Mutating a nanobody against a bacterial integrase

The target was a bacterial integrase, possibly a single domain of it: MSFDPIAATESAKKVRALRKGKNYKKRTSKLEPFRAEIAKMYTSGASLELIALHLETKHKQYAARSTILRYLHSIGVTRHG

The starting nanobody was: QVQLQESGGGLVQAGGSLRLSCAASGSTFSFVAMGWYRQAPGKQRELVAHSFRFGFDDYADSVKGRFTISRDNAKNTVYLQMNSLKPEDTAVYYCNAITAKSGSGYEKYWGQGTQVTVSS

Structure prediction before any mutation:
């Protein structure tokens, strides 16, 4: 939400990449509507299994643990633990 | 195993307040979340609020700013303070708890439900 000059620079690079590969679908993840809550749960200590259960129970959105992890990595979210 | 007992439902006028309580008994292990779902006639059960052990509270957008979830860890009890109630809040409210199983699994528990009716 806040403007971030580093994020703006990364967005410009992505726009140029999109021009090269017109079928690029990086931002079409089924999990994107739940981005903030998934990231917040993960960084707060929730296991991938608990996140999967939450998505299923609250949103009827089914995703394997590996799919959730790949999504988190794709948006730059990591956790030691 | 885990038993959930709800209280505090009833009939209230629009704009009024209610406080729901849910006491958990039978297990001292690993309540990773406690909270509330609701189901109105003809609709699917939906999240109202969940309090996760790791410090994350989750609210449905429709209740943010009006409802507050809280816990009394000494009593294994979760509360839902419902203010500024609207007729569309009318539903059966179900207490929900999530416990960690031995190993890597989770179990969900549900209460019997308590009716909240908001008249205009």
């Amino acid at each position: 939400m806040s403007f971030d000059p580093i994020a703006a620079t990364e967005s410009a690079k992505k726009v140029r990449a999109l021009r090269k590969g017109k079928n690029y679908k990086k931002r079409t993840s089924k999990l994107e509507p739940f981005r903030a809550e998934i990231a917040k749960m993960y960084t707060s200590g929730a296991s991938l299994e608990l996140i999967a259960l939450h998505l299923e129970t609250k949103h009827k959105q089914y995703a394997a643990r590996s799919t959730i992890l790949r999504y988190l990595h794709s948006i730059g979210v990591t956790r030691h633990g | 195993q885990v038993q959930l007992q709800e209280s505090g439902g009833g009939l209230v006028q629009a704009g009024g307040s209610l406080r729901l309580s849910c006491a958990a008994s039978g297990s001292t292990f690993s309540f990773v979340a406690m909270g509330w779902y609701r189901q109105a006639p003809g609709k699917q059960r939906e999240l109202v609020a969940h309090s996760f052990r790791f410090g994350f509270d989750d609210y449905a957008d429709s209740v943010k700013g009006r409802f507050t979830i809280s816990r009394d860890n000494a009593k294994n009890t979760v509360y839902l303070q419902m203010n500024s109630l609207k007729p569309e809040d009318t539903a059966v409210y179900y207490c929900n708890a999530i416990t960690a199983k031995s190993g890597s699994g989770y179990e969900k528990y549900w209460g019997q439900g308590t009716q909240v009716t908001v008249s205009s």

All structures and effects on binding described here were predicted by computation, and none was measured.

The first trial was F52L+F56L, in CDR2. Swapped into the starting design, the pair was predicted to impair binding, so the start remained the incumbent, the best design so far. Phe52 had rested against the target's Met41, Leu50 and His54, and Phe56 against its Lys40 and Met41. The mutant could not be placed reliably on the target. Leucine is hydrophobic but lacks a broad, flat ring, so at least one of these positions may have needed that larger surface.

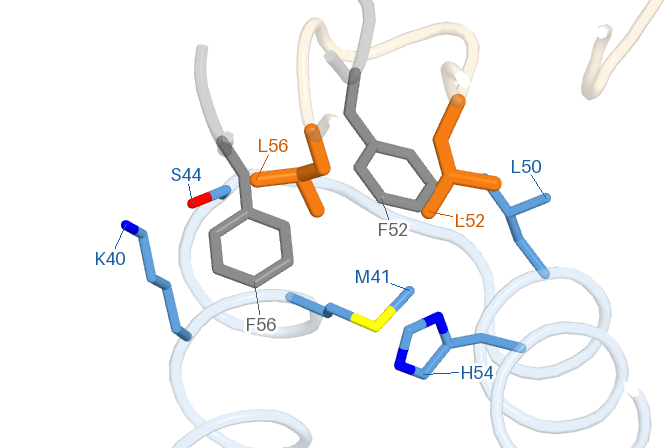
F52L+F56L beside target Lys40, Met41, Leu50 and His54, with old side chains in gray, new ones in orange and target residues in blue. Dashes in these pictures mark polar contacts in a single prediction; the text goes by what most predictions agree on, which may be fewer bonds.

Next came F54V+D58T+E107P. My read of the prediction was a large gain in affinity, and this design became the incumbent. In CDR2, Asp58 had formed a salt bridge with target Lys58 but sat near the like charge of target Glu37. Neutral Thr58 lay against the target's His54 and Lys58 and hydrogen-bonded to the lysine. Val54 kept the contacts of Phe54 with target Ser44 and Ala46 while giving up Met41 and Leu50. Position 107 in CDR3 had no lasting contact before or after.

Nearby, binder Phe56 gained target Glu37 and His54, and the backbone of binder Tyr59 hydrogen-bonded to target Lys58, although some contacts elsewhere with target Leu50 and Thr57 were lost. Relief of charge repulsion was a plausible contributor, but this trial could not separate the mutations.

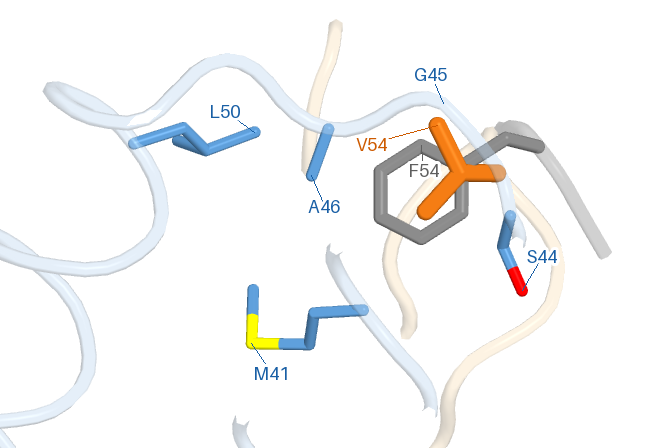
F54V beside target Met41, Ser44, Ala46 and Leu50.

Against the target, the V54T+K101H form was predicted to perform far worse than the incumbent. Threonine put a hydroxyl where Val54 had met target Ser44 and Ala46. In CDR3, Lys101 had formed a salt bridge with target Glu49, though close to the positive target Arg65, and a mostly neutral histidine would be unlikely to keep that bridge. No dependable complex emerged to show which change mattered.

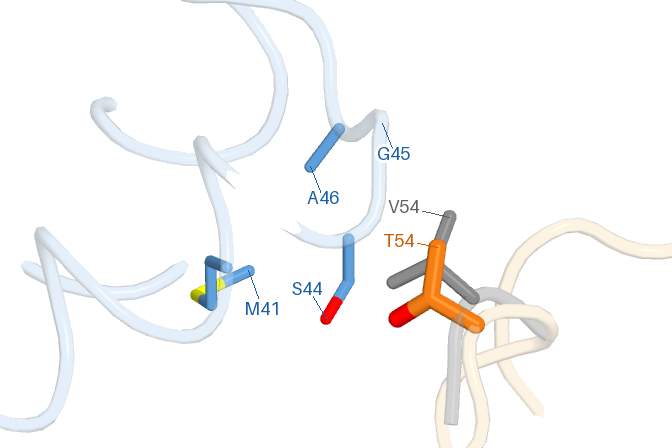
V54T laid onto the incumbent's pose, near target Met41, Ser44 and Ala46.

Computed affinity following V54L+I98V+Y106T turned out much lower. In CDR3, Tyr106 had covered target Glu49, Leu50 and Leu53 and hydrogen-bonded to Ser47, while Ile98 had grazed target Leu53. Shrinking both may have uncovered this largely hydrophobic patch, and the longer Leu54 may have fitted poorly by target Ser44 and Ala46. The mutant's placement was too uncertain to check either idea.

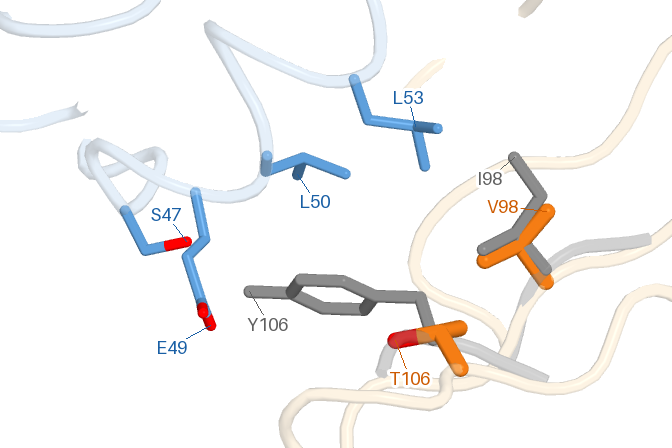
I98V+Y106T laid onto the incumbent's pose, near target Ser47, Glu49, Leu50 and Leu53.

Introduced alone into the incumbent, T58Q weakened predicted binding. Gln58 still lay against target His54 and Lys58, and it exchanged the hydrogen bond to Lys58 for bonds to target Glu37 and His54. However, the binder's Val54, Phe56 and Lys101 lost their packing against the target's Ala46, His54 and Glu49, respectively. The longer side chain seemed to gain its hydrogen bonds at the expense of the surrounding fit.

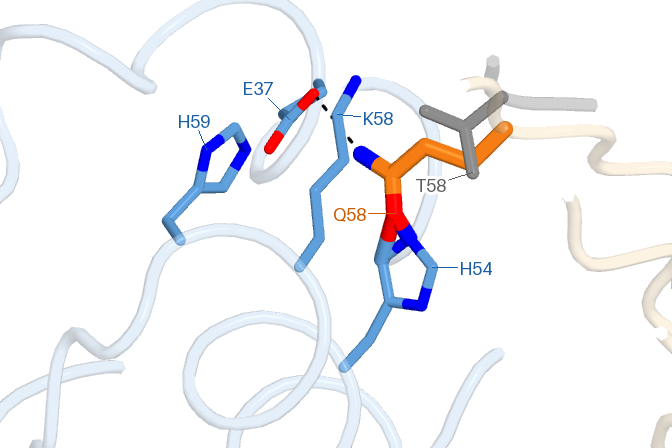
T58Q beside target Glu37, His54, Lys58 and His59.

For T58D, my read of the model was a large loss in affinity. The mutation restored the starting aspartate in place of a threonine that had fitted against target His54 and Lys58, and no convincing binding mode remained. This single reversion showed that Thr58 mattered to the incumbent, probably in part because it kept a negative charge away from target Glu37.

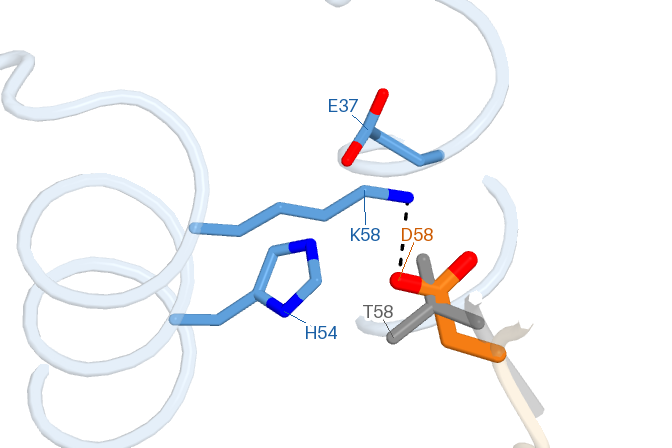
T58D beside target Glu37, His54 and Lys58.

The V54S+Y59W+K101Y form fared far worse than the incumbent in the prediction. Serine offered less nonpolar surface to target Ser44 and Ala46, and tyrosine could not replace the charge that Lys101 had presented to target Glu49. Tyr59 had bonded to target Lys58 through its backbone, which tryptophan could in principle also do. Without a trustworthy structure, the cause stayed unresolved.

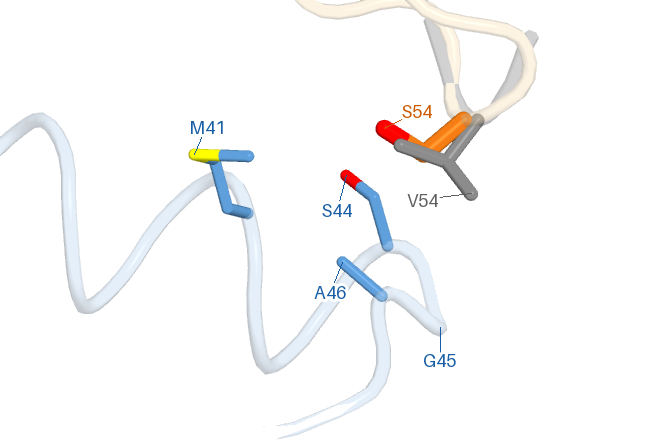
V54S laid onto the incumbent's pose, near target Met41, Ser44 and Ala46.

Predicted affinity following Y106F came out higher, and the mutation was carried forward. Phe106 kept the ring's contacts with target Glu49, Leu50 and Leu53. The hydrogen bond to target Ser47 went with the hydroxyl, and the salt bridge between binder Lys101 and target Glu49 also disappeared. These losses did not explain a gain, but they suggested that the ring was the useful part. A hydroxyl must shed water to enter an interface, and its new bond does not always repay that cost.

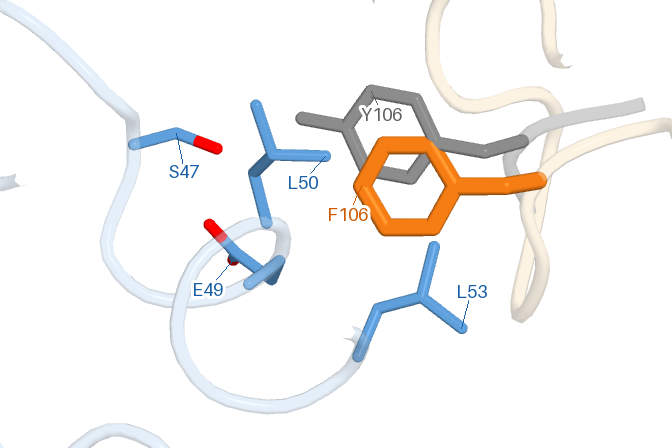
Y106F beside target Ser47, Glu49, Leu50 and Leu53.

Added to this incumbent, F52Y+K108F boosted modelled binding, and both mutations were kept. Tyr52 met the same target residues as Phe52 had, namely Met41, Leu50 and His54. In CDR3, Lys108 had only brushed target Leu53, whereas Phe108 settled against both Leu53 and Thr57. An aromatic ring plausibly suited that surface better than a flexible, charged chain, although neither mutation was tested alone.

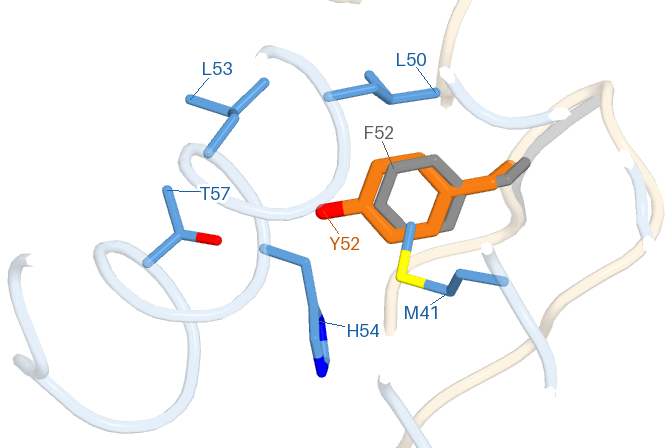
F52Y beside target Met41, Leu50, Leu53, His54 and Thr57.

My read on T28I+A33V+K101R was no real difference in predicted affinity, so the incumbent stayed. In CDR1, position 28 made no steady contact with either side chain, and Val33 reached just far enough to skim target Leu50 and Leu53. Arg101 lay against target Glu49 as lysine had. Binder His50 gained a contact with target Thr57 while Phe108 lost its own, and the hydrogen bonds from binder Thr58 and Tyr59 to target Lys58 disappeared, with no evident net cost.

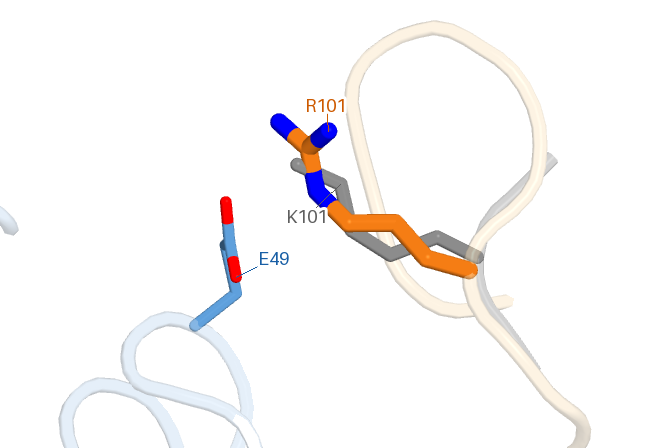
K101R beside target Glu49.

Against the target, the A100S form was computed to perform on a par with the incumbent, and it was not retained. Neither alanine nor serine at this CDR3 position held a contact with the target, so the added hydroxyl apparently had nothing to engage.

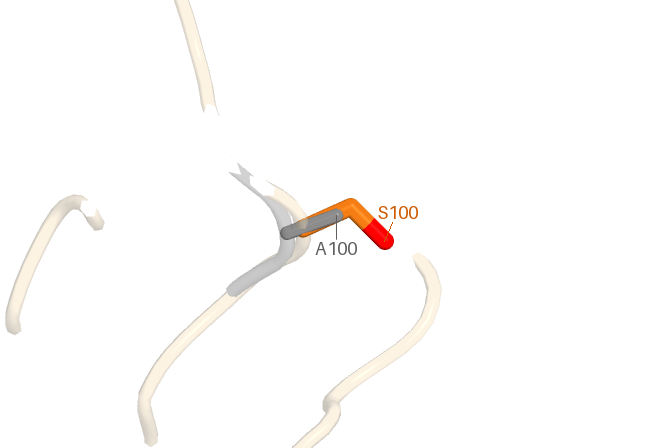
A100S, with no target residue close enough to be drawn.

Modelled affinity following F29S+A33V turned out much lower. Val33 lightly touched target Leu50, and position 29 had no stable contact before or after. Even so, binder Thr58 lost its hydrogen bond to target Lys58, and Lys101 left target Glu49. Since A33V had been tolerated in another combination, F29S was the likelier cause. Phenylalanine here often anchors CDR1 to the nanobody's core, so its removal may have acted indirectly.

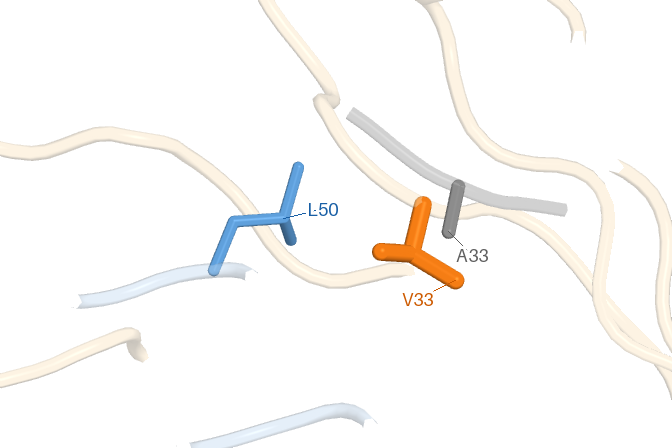
A33V beside target Leu50.

Swapped into the incumbent, G55Y+F56Y+F106M severely impaired predicted binding. Gly55 had sat at the edge of target Lys40, and Phe56 had nestled among the target's Glu37, Lys40, Met41 and His54. The tyrosines may have crowded this turn of CDR2, while methionine removed the ring that had covered target Glu49, Leu50 and Leu53. The mutant found no well-defined position, leaving these explanations open.

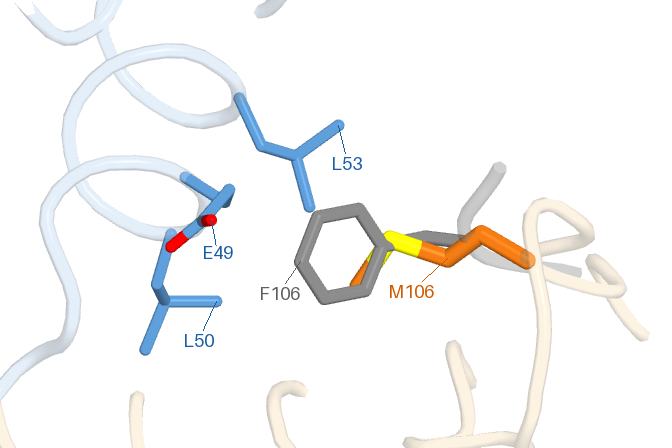
F106M laid onto the incumbent's pose, near target Glu49, Leu50 and Leu53.

I read the prediction for T99R as probably no real difference, and the incumbent was unchanged. Although its CDR3 neighbour Ile98 touched target Leu53, neither Thr99 nor Arg99 engaged the target consistently. The side chain probably pointed away from the interface, where even a large charged group could be accommodated.

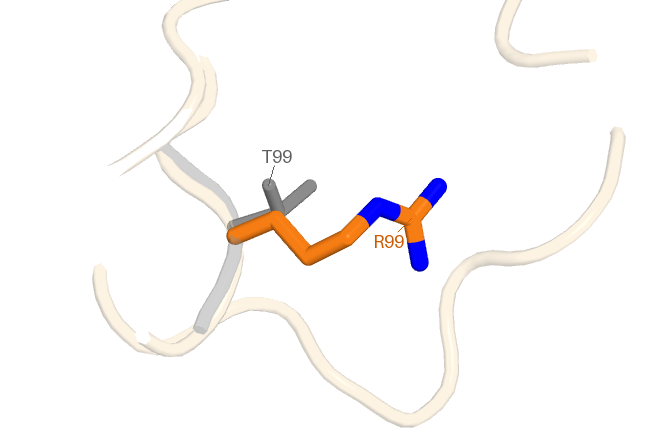
T99R, with no target residue near enough to be shown.

The A33V+T58D+K101R form was predicted to perform worse than the incumbent. Val33 grazed target Leu50, Arg101 lost hold of target Glu49, and binder Tyr52 gained a hydrogen bond to target His54. Asp58 lay against target His54 and Lys58 and replaced threonine's hydrogen bond with a salt bridge to the lysine, but it again sat near target Glu37. Together with the earlier single reversion, this suggested that the salt bridge did not make up for the acidic neighbour.

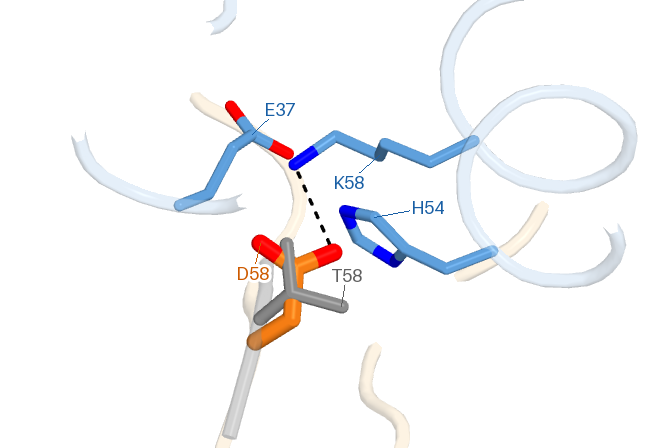
T58D with target Glu37, His54 and Lys58 around it.

Computed affinity following F56M+I98R+F106I fell sharply. Met56 kept target Met41 and His54 but lost the ring's reach to Glu37 and Lys40. Arg98 still touched target Leu53, now bringing a charge to a hydrophobic residue, and Ile106 met the same partners as Phe106. Elsewhere, binder Thr58 lost its bond to target Lys58 and Tyr52 gained one to target His54, while binder Leu47 and His50 replaced Phe108 against target Thr57. The missing rings and the new charge could each have contributed.

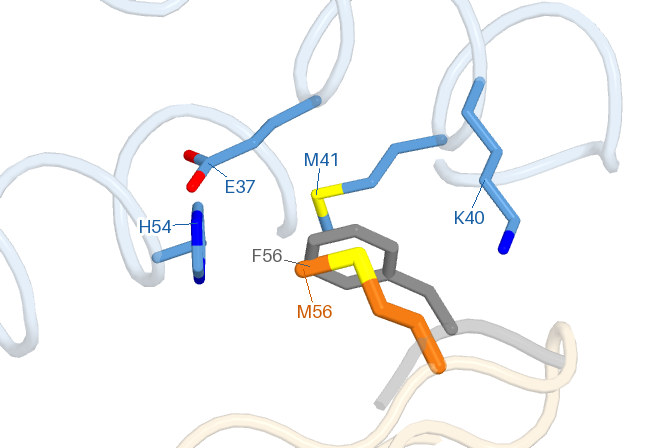
F56M beside target Glu37, Lys40, Met41 and His54.

Placed in the incumbent, T58L greatly weakened predicted binding. Thr58 had rested on target His54 and hydrogen-bonded to target Lys58, whereas the mutant gave no reliable complex. Leucine is bulkier and has no hydroxyl, which probably made it a poor match for this polar site.

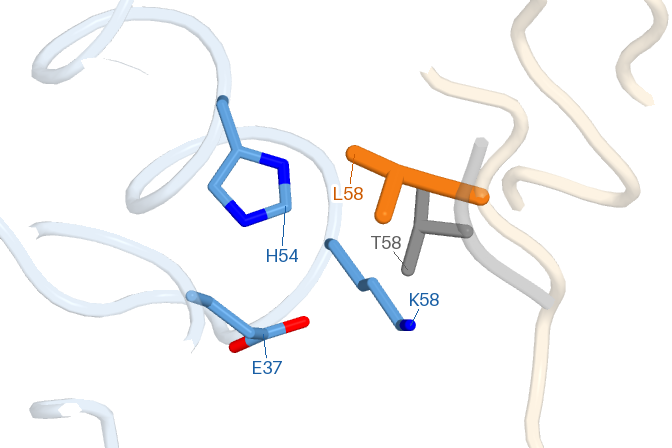
T58L beside target Glu37, His54 and Lys58.

The best design overall carried F52Y+F54V+D58T+Y106F+E107P+K108F. Its interface was modelled with confidence, and it was predicted to bind far better than the starting nanobody.

Its sequence was: QVQLQESGGGLVQAGGSLRLSCAASGSTFSFVAMGWYRQAPGKQRELVAHSYRVGFDTYADSVKGRFTISRDNAKNTVYLQMNSLKPEDTAVYYCNAITAKSGSGFPFYWGQGTQVTVSS

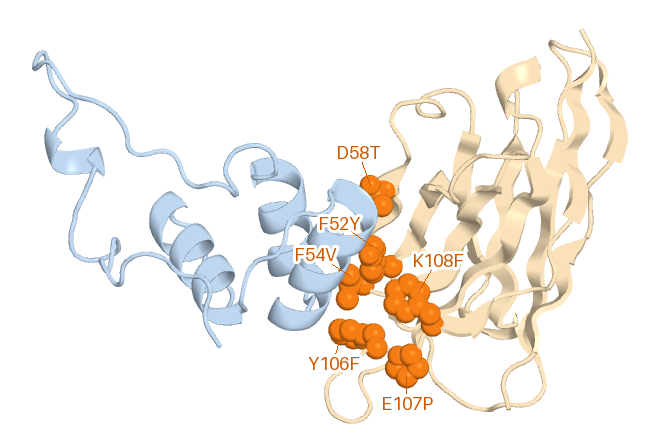
The whole final complex, with the target in pale blue, the binder in pale orange and the side chains that differ from the start as orange spheres.

The predictions favored a binder that covered the target's helical face with aromatic rings. In CDR2, Tyr52 lay on target Met41, Leu50 and His54, and Phe56 spanned target Glu37, Lys40, Met41 and His54. In CDR3, Phe106 covered target Glu49, Leu50 and Leu53 and was preferred to tyrosine, while Ile98 and Phe108 completed the cover of target Leu53 and Thr57. Binder position 58 called for a small, neutral, polar side chain, with threonine preferred to aspartate, glutamine and leucine. Val54 sat well by target Ser44 and Ala46, although its alternatives were only tried alongside other mutations.

The predictions argued against a negative charge near target Glu37 and against extra length at binder position 58. With less certainty, because the mutations came in groups, they also disfavored nonaromatic replacements at binder positions 52, 56 and 106 and the loss of Phe29. The changes tried at positions 99 and 100, which made no steady contact, offered nothing. Overall, the predictions favored preserving close packing over adding a hydrogen bond or salt bridge for its own sake.